Scientist: What surface does this minibinder cover on its target, dephospho-CoA kinase from Alphaproteobacteria?

The target sequence is: MKARVVDSDPRWEEEGLYWAQRIRDILNGCVLDIDHIGSTAVPGLAAKDVIDIQTLAYDLDEAQPAIAALKSAGFLVDLTKRGETPRPGYPDHPDCWDRLLFRGPRGERPVILHLREVNTAGARVPLLLRDFLRADDLVREQYGALKLGLARYVESERGYQAMKQPFVAVTLRLAEAWAERTRWRLGQSDA

The 64-residue starting binder is: MKLDPEAYEEYRKFKKELKENHPELFKKFFKNGRKRYEQFERALFDGLKRGRSHEEILKELERI

Here is the predicted structure of the unmutated complex.
């Protein structure tokens, strides 16, 4: 089944803030920062119509209260699937890429919640990528064009994701140089 | 808090030491809510910025 990529929807900004706040209301003090991430967090960027939220645990082995709260609120998780593939050019210690992935409640718009550990490369990457794409019009425009082209010509969702990844890897090298040059720091989280 | 790659490795090493070798301190700061965790984080990064050893930082955590 082909990926569905649409032009940027100006409502994504308010939807991201709504979901970040809603997840804060569920989790309260069980987690640290909560942020709208991914392509829908970048104004002007074509994307799949899915709200991605990241939040940060101080230790995933101790996150059972957060997991329980999310499940009680209708979020879905497969606890047997933990961690993610290390990004090229970053440390490859498994601790750096630990993550639980939750899907939003059935019957509501598509939402994906990424629960990662604070102070890791895995947690840094989505925030850096978002902020860089917000700041660099040319890279943002090329990424949008790439996604629309892949969605049109690539036959499967898996192929779309696979062919997109080299561009994301190159973009992250640019984003890291930008971060060093501008002395980028995390701003205040969305919730 | 800054996302300095060198700070990640220092954080990772110290957290691992705490979890493996100081379970009572790990419990105090990682199993007692956000405020306790933030006290830990502040003590660690402030201590490292001042050039304090892991032993000196551990003593501060015991006192808090």

Colleague: It covers a patch made largely of loops. The target's L32, Y58 and V118 offer nonpolar surface, beside an acidic group of D59, D61, E62 and E117. Several binder side chains gather around target N119, and the binder's N-terminus reaches target R124 and W184 to L186. All the structures, gains, losses and neutral results here are computed estimates, not measurements.

Scientist: The first round is K15H, in the binder's first helix. The lysine forms salt bridges with target D59 and E117 and a hydrogen bond to the backbone of Y58. What happens?

Colleague: The prediction is essentially unchanged, so K15 stays. Histidine rests against D59 and hydrogen-bonds to it, while binder R34 gains a salt bridge with target D33. These contacts may offset the lost ones.

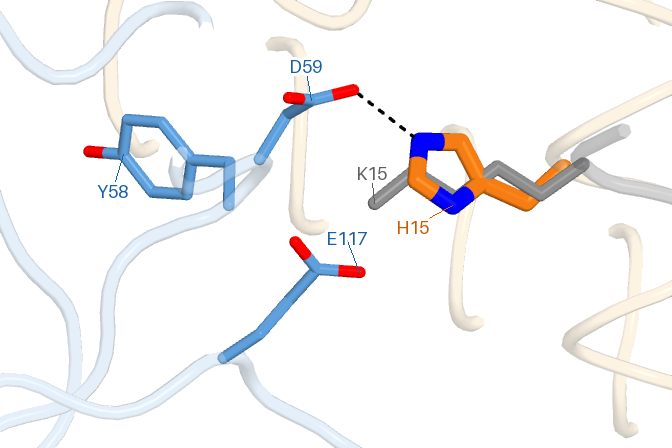
K15H beside target Y58, D59 and E117, with the old side chain in gray, the new one in orange and target residues in blue. Each close-up shows one of several predicted models, with close polar atoms joined by dashes; the description keeps to bonds found in a majority of the models.

Scientist: What about K15R, replacing that same salt-bridging lysine?

Colleague: That is a predicted loss. Arginine keeps all of lysine's partners, and the bridge from binder R34 to target D33 appears again, but binder F26 loses touch with target E62. The bulkier group may disturb nearby packing, though the contacts don't settle it.

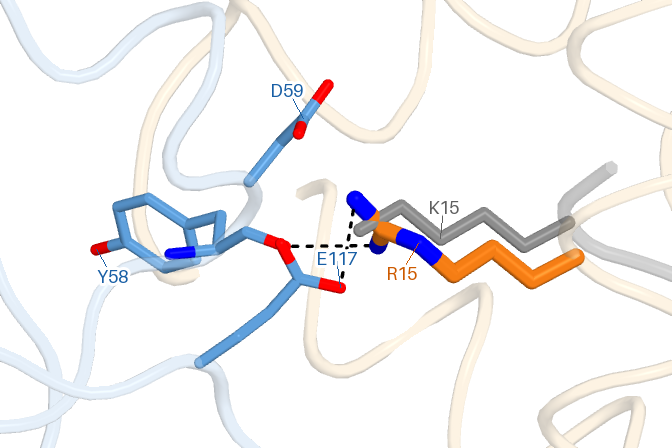
K15R near target Y58, D59 and E117.

Scientist: Binder K31, in a loop, lies against target E62 and forms a salt bridge with it. How does K31S fare?

Colleague: It comes out about even and is not kept. Serine hydrogen-bonds to E62, and binder K27 takes over the salt bridge, which probably makes K31 replaceable.

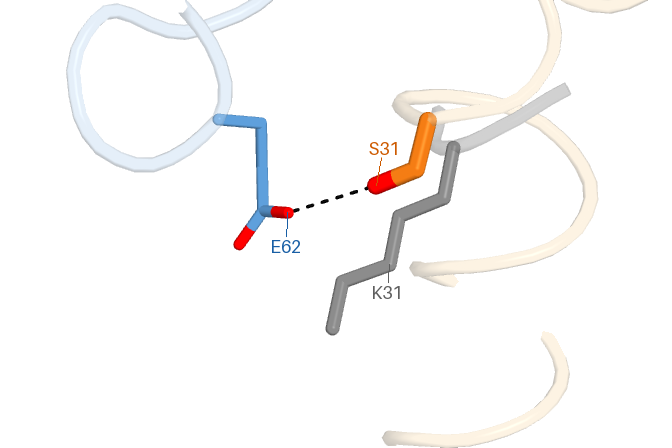
K31S next to target E62.

Scientist: In the binder's second helix, F30 rests on target Y58. What does F30L do?

Colleague: The calculation strongly disfavors it. The binder can no longer be placed reliably on the target, so there are no new contacts to interpret. Leucine is hydrophobic too, which suggests that the flat ring matters against Y58.

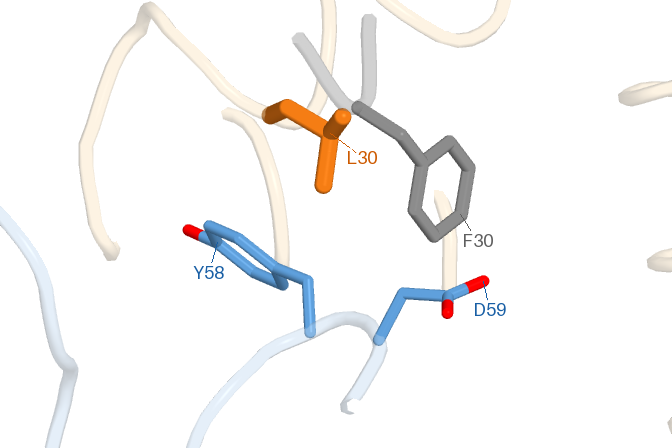
F30L with target Y58 and D59.

Scientist: Binder G33 sits in a loop and only grazes target Y58. What comes of G33W?

Colleague: The modelled interaction gets much weaker. Tryptophan lies against target V118 and N119, but with the binder in a different orientation. The original arrangement may lack room for it, or the loop may need glycine's backbone freedom.

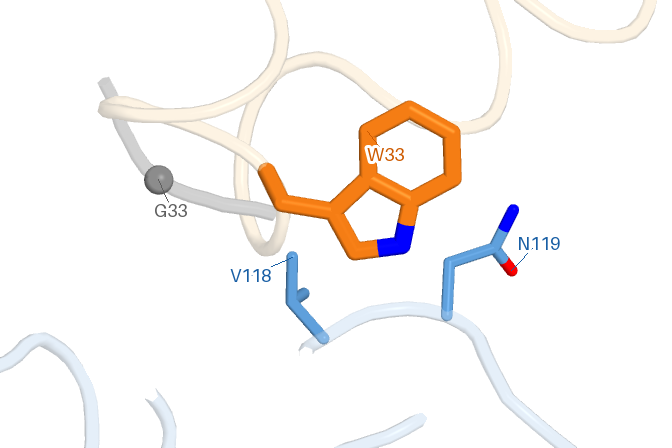
G33W near target V118 and N119, with the old binder overlaid on the new pose.

Scientist: E41, in the binder's third helix, hydrogen-bonds to target N119. What if E41D shortens it by one carbon?

Colleague: There is a large predicted loss. Aspartate still makes the bond, but the binder shifts. Its Y8 leaves N119 and meets target P91 and C96, while its L3 loses target L186 and gives up a backbone hydrogen bond with target R124, which binder M1 now makes. The shorter reach plausibly pulls the binder out of position.

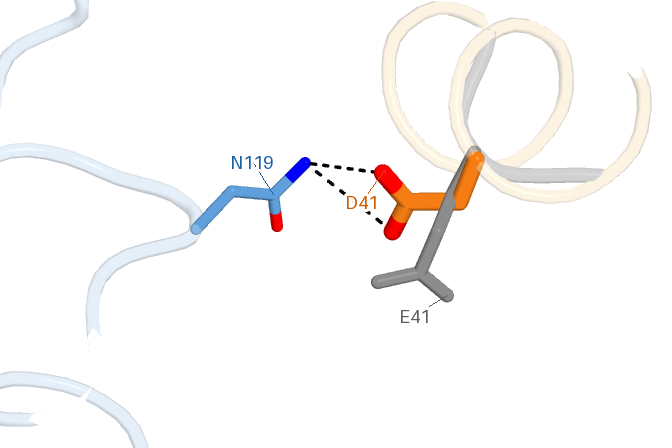
E41D at target N119, with the old binder superimposed on the new pose.

Scientist: Binder Y11, in the first helix, also leans on target N119. How does Y11S turn out?

Colleague: It is heavily disfavored by the calculation. Serine hardly reaches N119, and the binder moves. New salt bridges from binder K19 and R34 to target E62 and D33 do not rescue it, so the ring probably helps seat the binder.

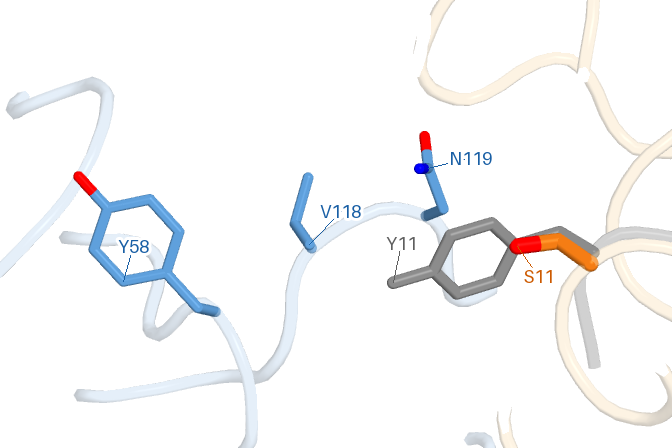
Y11S beside target Y58, V118 and N119.

Scientist: Back at binder F30, the ring against target Y58, what does F30V give?

Colleague: A weaker modelled interaction. Valine touches target Y58, D59 and E62, and binder R12 gains a salt bridge with target D95. However, binder L3 loses its hydrogen bond to target R124 and its contact with L186, and binder Y8 comes off target N119. Accommodating a smaller side chain may cost contacts farther away.

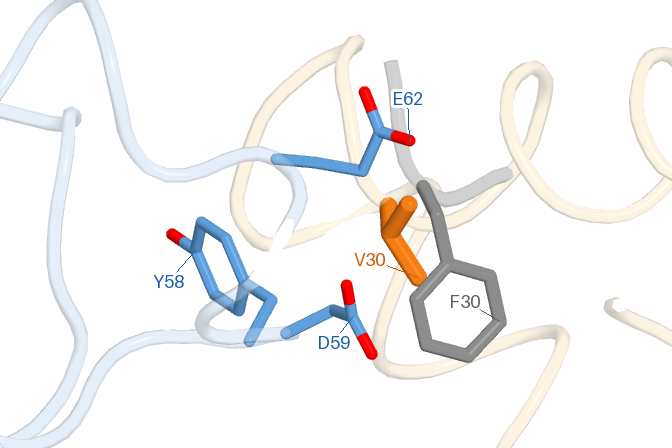
F30V among target Y58, D59 and E62.

Scientist: And F30P, at that same contact with target Y58?

Colleague: The predicted loss is large, and no reliable placement of the binder emerges. Proline removes the aromatic ring and lacks the backbone NH used in helical hydrogen bonding, so it may damage both the contact and the helix.

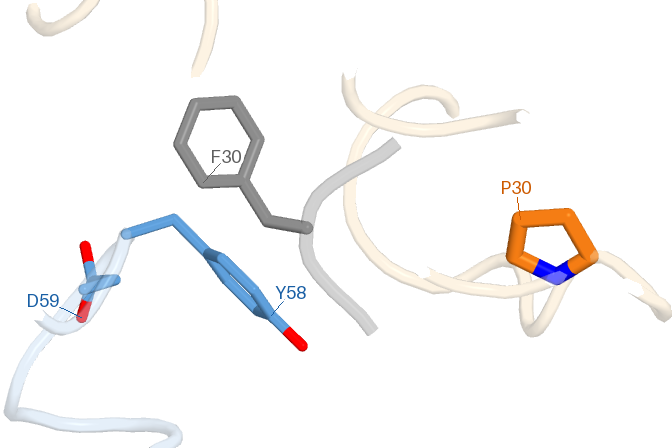
F30P near target Y58 and D59, with the variant overlaid on the earlier design's pose.

Scientist: Binder R34, in the third helix, touches target L32 and sits near another positive charge, target R24. What happens with R34Q?

Colleague: The calculation disfavors it. Glutamine keeps the L32 contact and adds a backbone hydrogen bond with target Y58, and the like-charge pairing is gone, so these contacts don't explain the result. One possibility is that arginine's ability to pair with target D33, seen in other rounds, is useful.

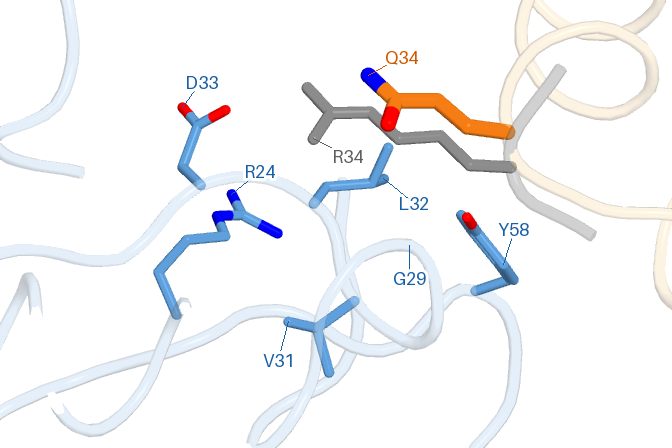
R34Q with nearby target residues including R24, L32, D33 and Y58.

Scientist: The binder's first residue, M1, lies against target N119. What is the effect of M1F?

Colleague: The modelled interaction holds about steady, and methionine stays. Phenylalanine touches target N119, R124 and L186, but binder L3 loses its R124 hydrogen bond and L186 contact, and binder Y8 also loses R124. Despite some new salt bridges elsewhere, it looks like an even trade.

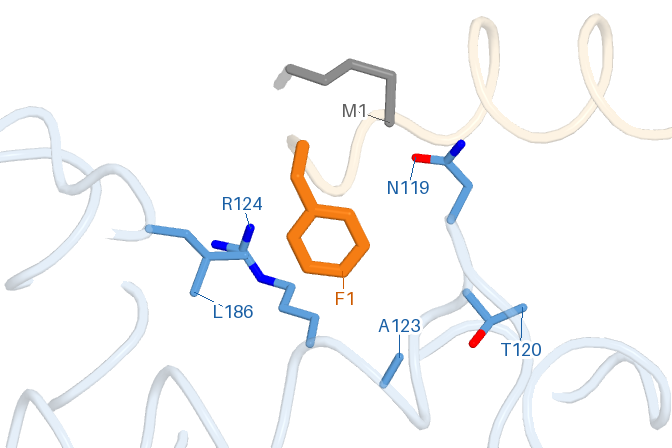
M1F near target N119, R124 and L186, with the old binder overlaid on the new pose.

Scientist: Y11W puts a larger ring where the binder's tyrosine meets target N119. How does it do?

Colleague: It brings a predicted loss. Tryptophan spreads over target E117, V118 and N119, while binder Y8 loses contact with target R124. Taken with serine, this suggests a space suited to tyrosine's size, where touching more residues need not mean fitting better.

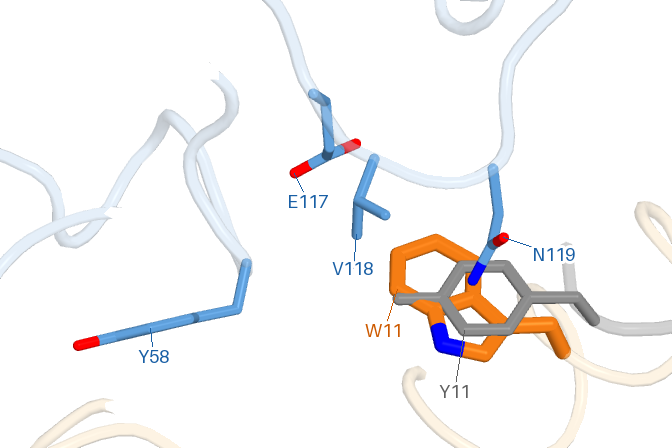
Y11W beside target Y58, E117, V118 and N119.

Scientist: Y37, in the binder's third helix, sits against target L32, Y58 and V118 and hydrogen-bonds to N119. What does Y37F do?

Colleague: This mutation is favored by the calculation and enters the working design. Phenylalanine keeps the packing without the hydrogen bond. Binder R34 now pairs with target D33 and binder R12 touches target D95, although binder L3 loses target L186 and binder K15 its bond to target Y58. In these fairly nonpolar surroundings, stripping water from a hydroxyl may cost more than its hydrogen bond returns.

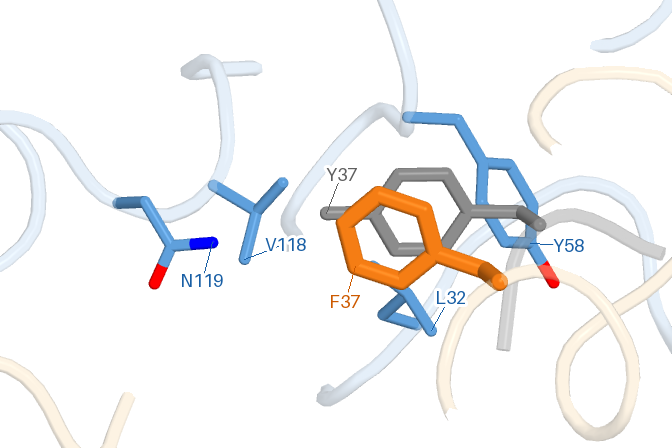
Y37F among target L32, Y58, V118 and N119.

Scientist: With F37 in place, what about D4T? That aspartate, in the binder's opening loop, has no lasting contact with the target.

Colleague: The prediction is neutral, so D4 remains. Threonine finds no stable partner either, which probably explains it. Binder K19 comes against target E62 without evident benefit.

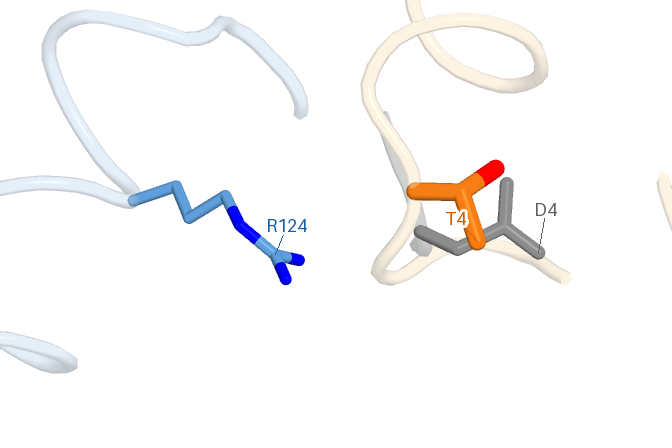
D4T with target R124.

Scientist: In the same loop, binder K2 touches target R185 in the starting design but has no steady partner in the working design. How does K2N fare?

Colleague: It gives a predicted gain, and the working design now carries both N2 and F37. The new residue makes a backbone hydrogen bond with target N119. Binder M1 also settles against target L56 and V118, and binder L3 against target W184. Asparagine may favor a backbone shape that seats the whole N-terminus better.

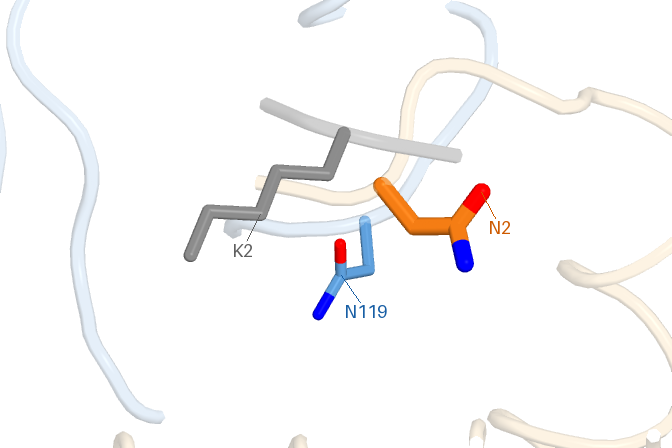
K2N next to target N119.

Scientist: Binder K13, in the first helix, makes no persistent target contact. What follows from reversing its charge with K13E?

Colleague: The calculation is indifferent, and the mutation is not carried forward. Glutamate also stays clear of the target, so the charge here probably matters little to the interface.

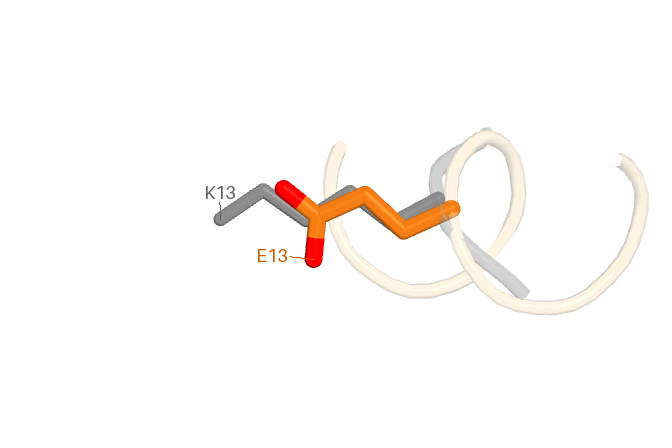
K13E, with no target residue close enough to be drawn.

Scientist: F30H offers target Y58 a different aromatic ring in place of the binder's phenylalanine. What is the result?

Colleague: The modelled interaction gets weaker. Histidine only brushes Y58. Binder K15 regains its bond to the Y58 backbone, and binder K19 trades packing against target E62 for a salt bridge with D61. A smaller, more polar ring seems unable to supply phenylalanine's broad nonpolar face.

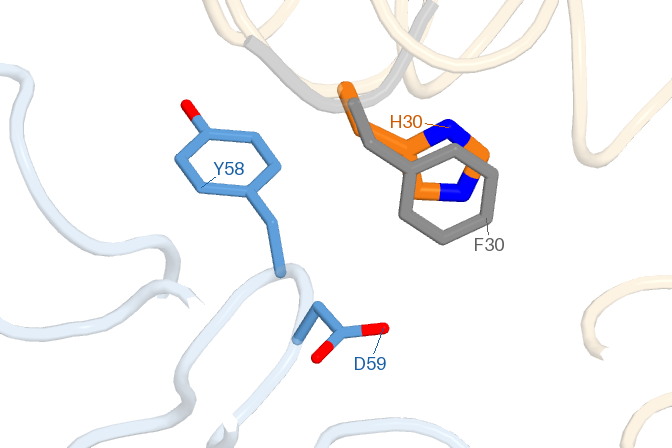
F30H near target Y58 and D59.

Scientist: And E41K, which reverses the charge of the binder glutamate that hydrogen-bonds to target N119?

Colleague: That produces a large predicted loss. Lysine scarcely contacts N119. Binder M1 loses target L56 and V118, and binder L3 touches target R124 without its backbone hydrogen bond. Together with aspartate, this suggests that the position needs a hydrogen-bond acceptor with glutamate's reach.

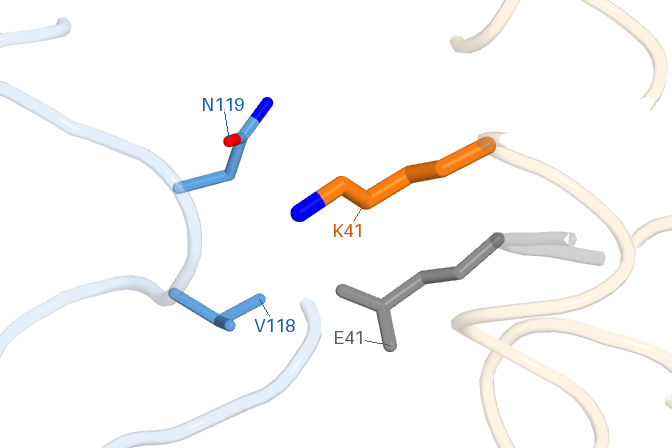
E41K beside target V118 and N119.

Scientist: Which design comes out best overall?

Colleague: The one carrying Y37F and K2N. It shows a large predicted gain over the start, and its interface is modelled with confidence.

Its sequence is: MNLDPEAYEEYRKFKKELKENHPELFKKFFKNGRKRFEQFERALFDGLKRGRSHEEILKELERI

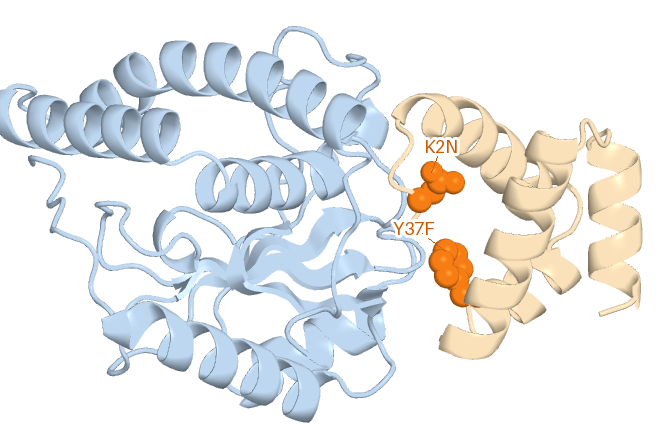
The final complex, with the target in pale blue, the binder in pale orange and the side chains changed by K2N and Y37F as orange spheres.

Scientist: So what does this target want from a binder?

Colleague: The predictions favor phenylalanine at binder position 30, against target Y58, and at position 37, against target L32, Y58 and V118. Around target N119, they favor the binder's tyrosine at 11, glutamate at 41 and asparagine at 2, with its Y8 and F45 alongside, though those two are untested. Binder M1 and L3 extend the interface around target R124.

Among the charged contacts, binder R34 pairs with target D33 and is preferred to glutamine. Binder lysines face the target's acidic patch, but individual salt bridges there seem replaceable, since K15H and K31S are both neutral.

The calculations argue against leucine, valine, proline or histidine at binder position 30, serine or tryptophan at 11, aspartate or lysine at 41, tryptophan at 33 and arginine at 15. Several of those add contacts and still lose, so the predictions appear to favor side chains that fit around target Y58 and N119 without displacing the rest of the binder.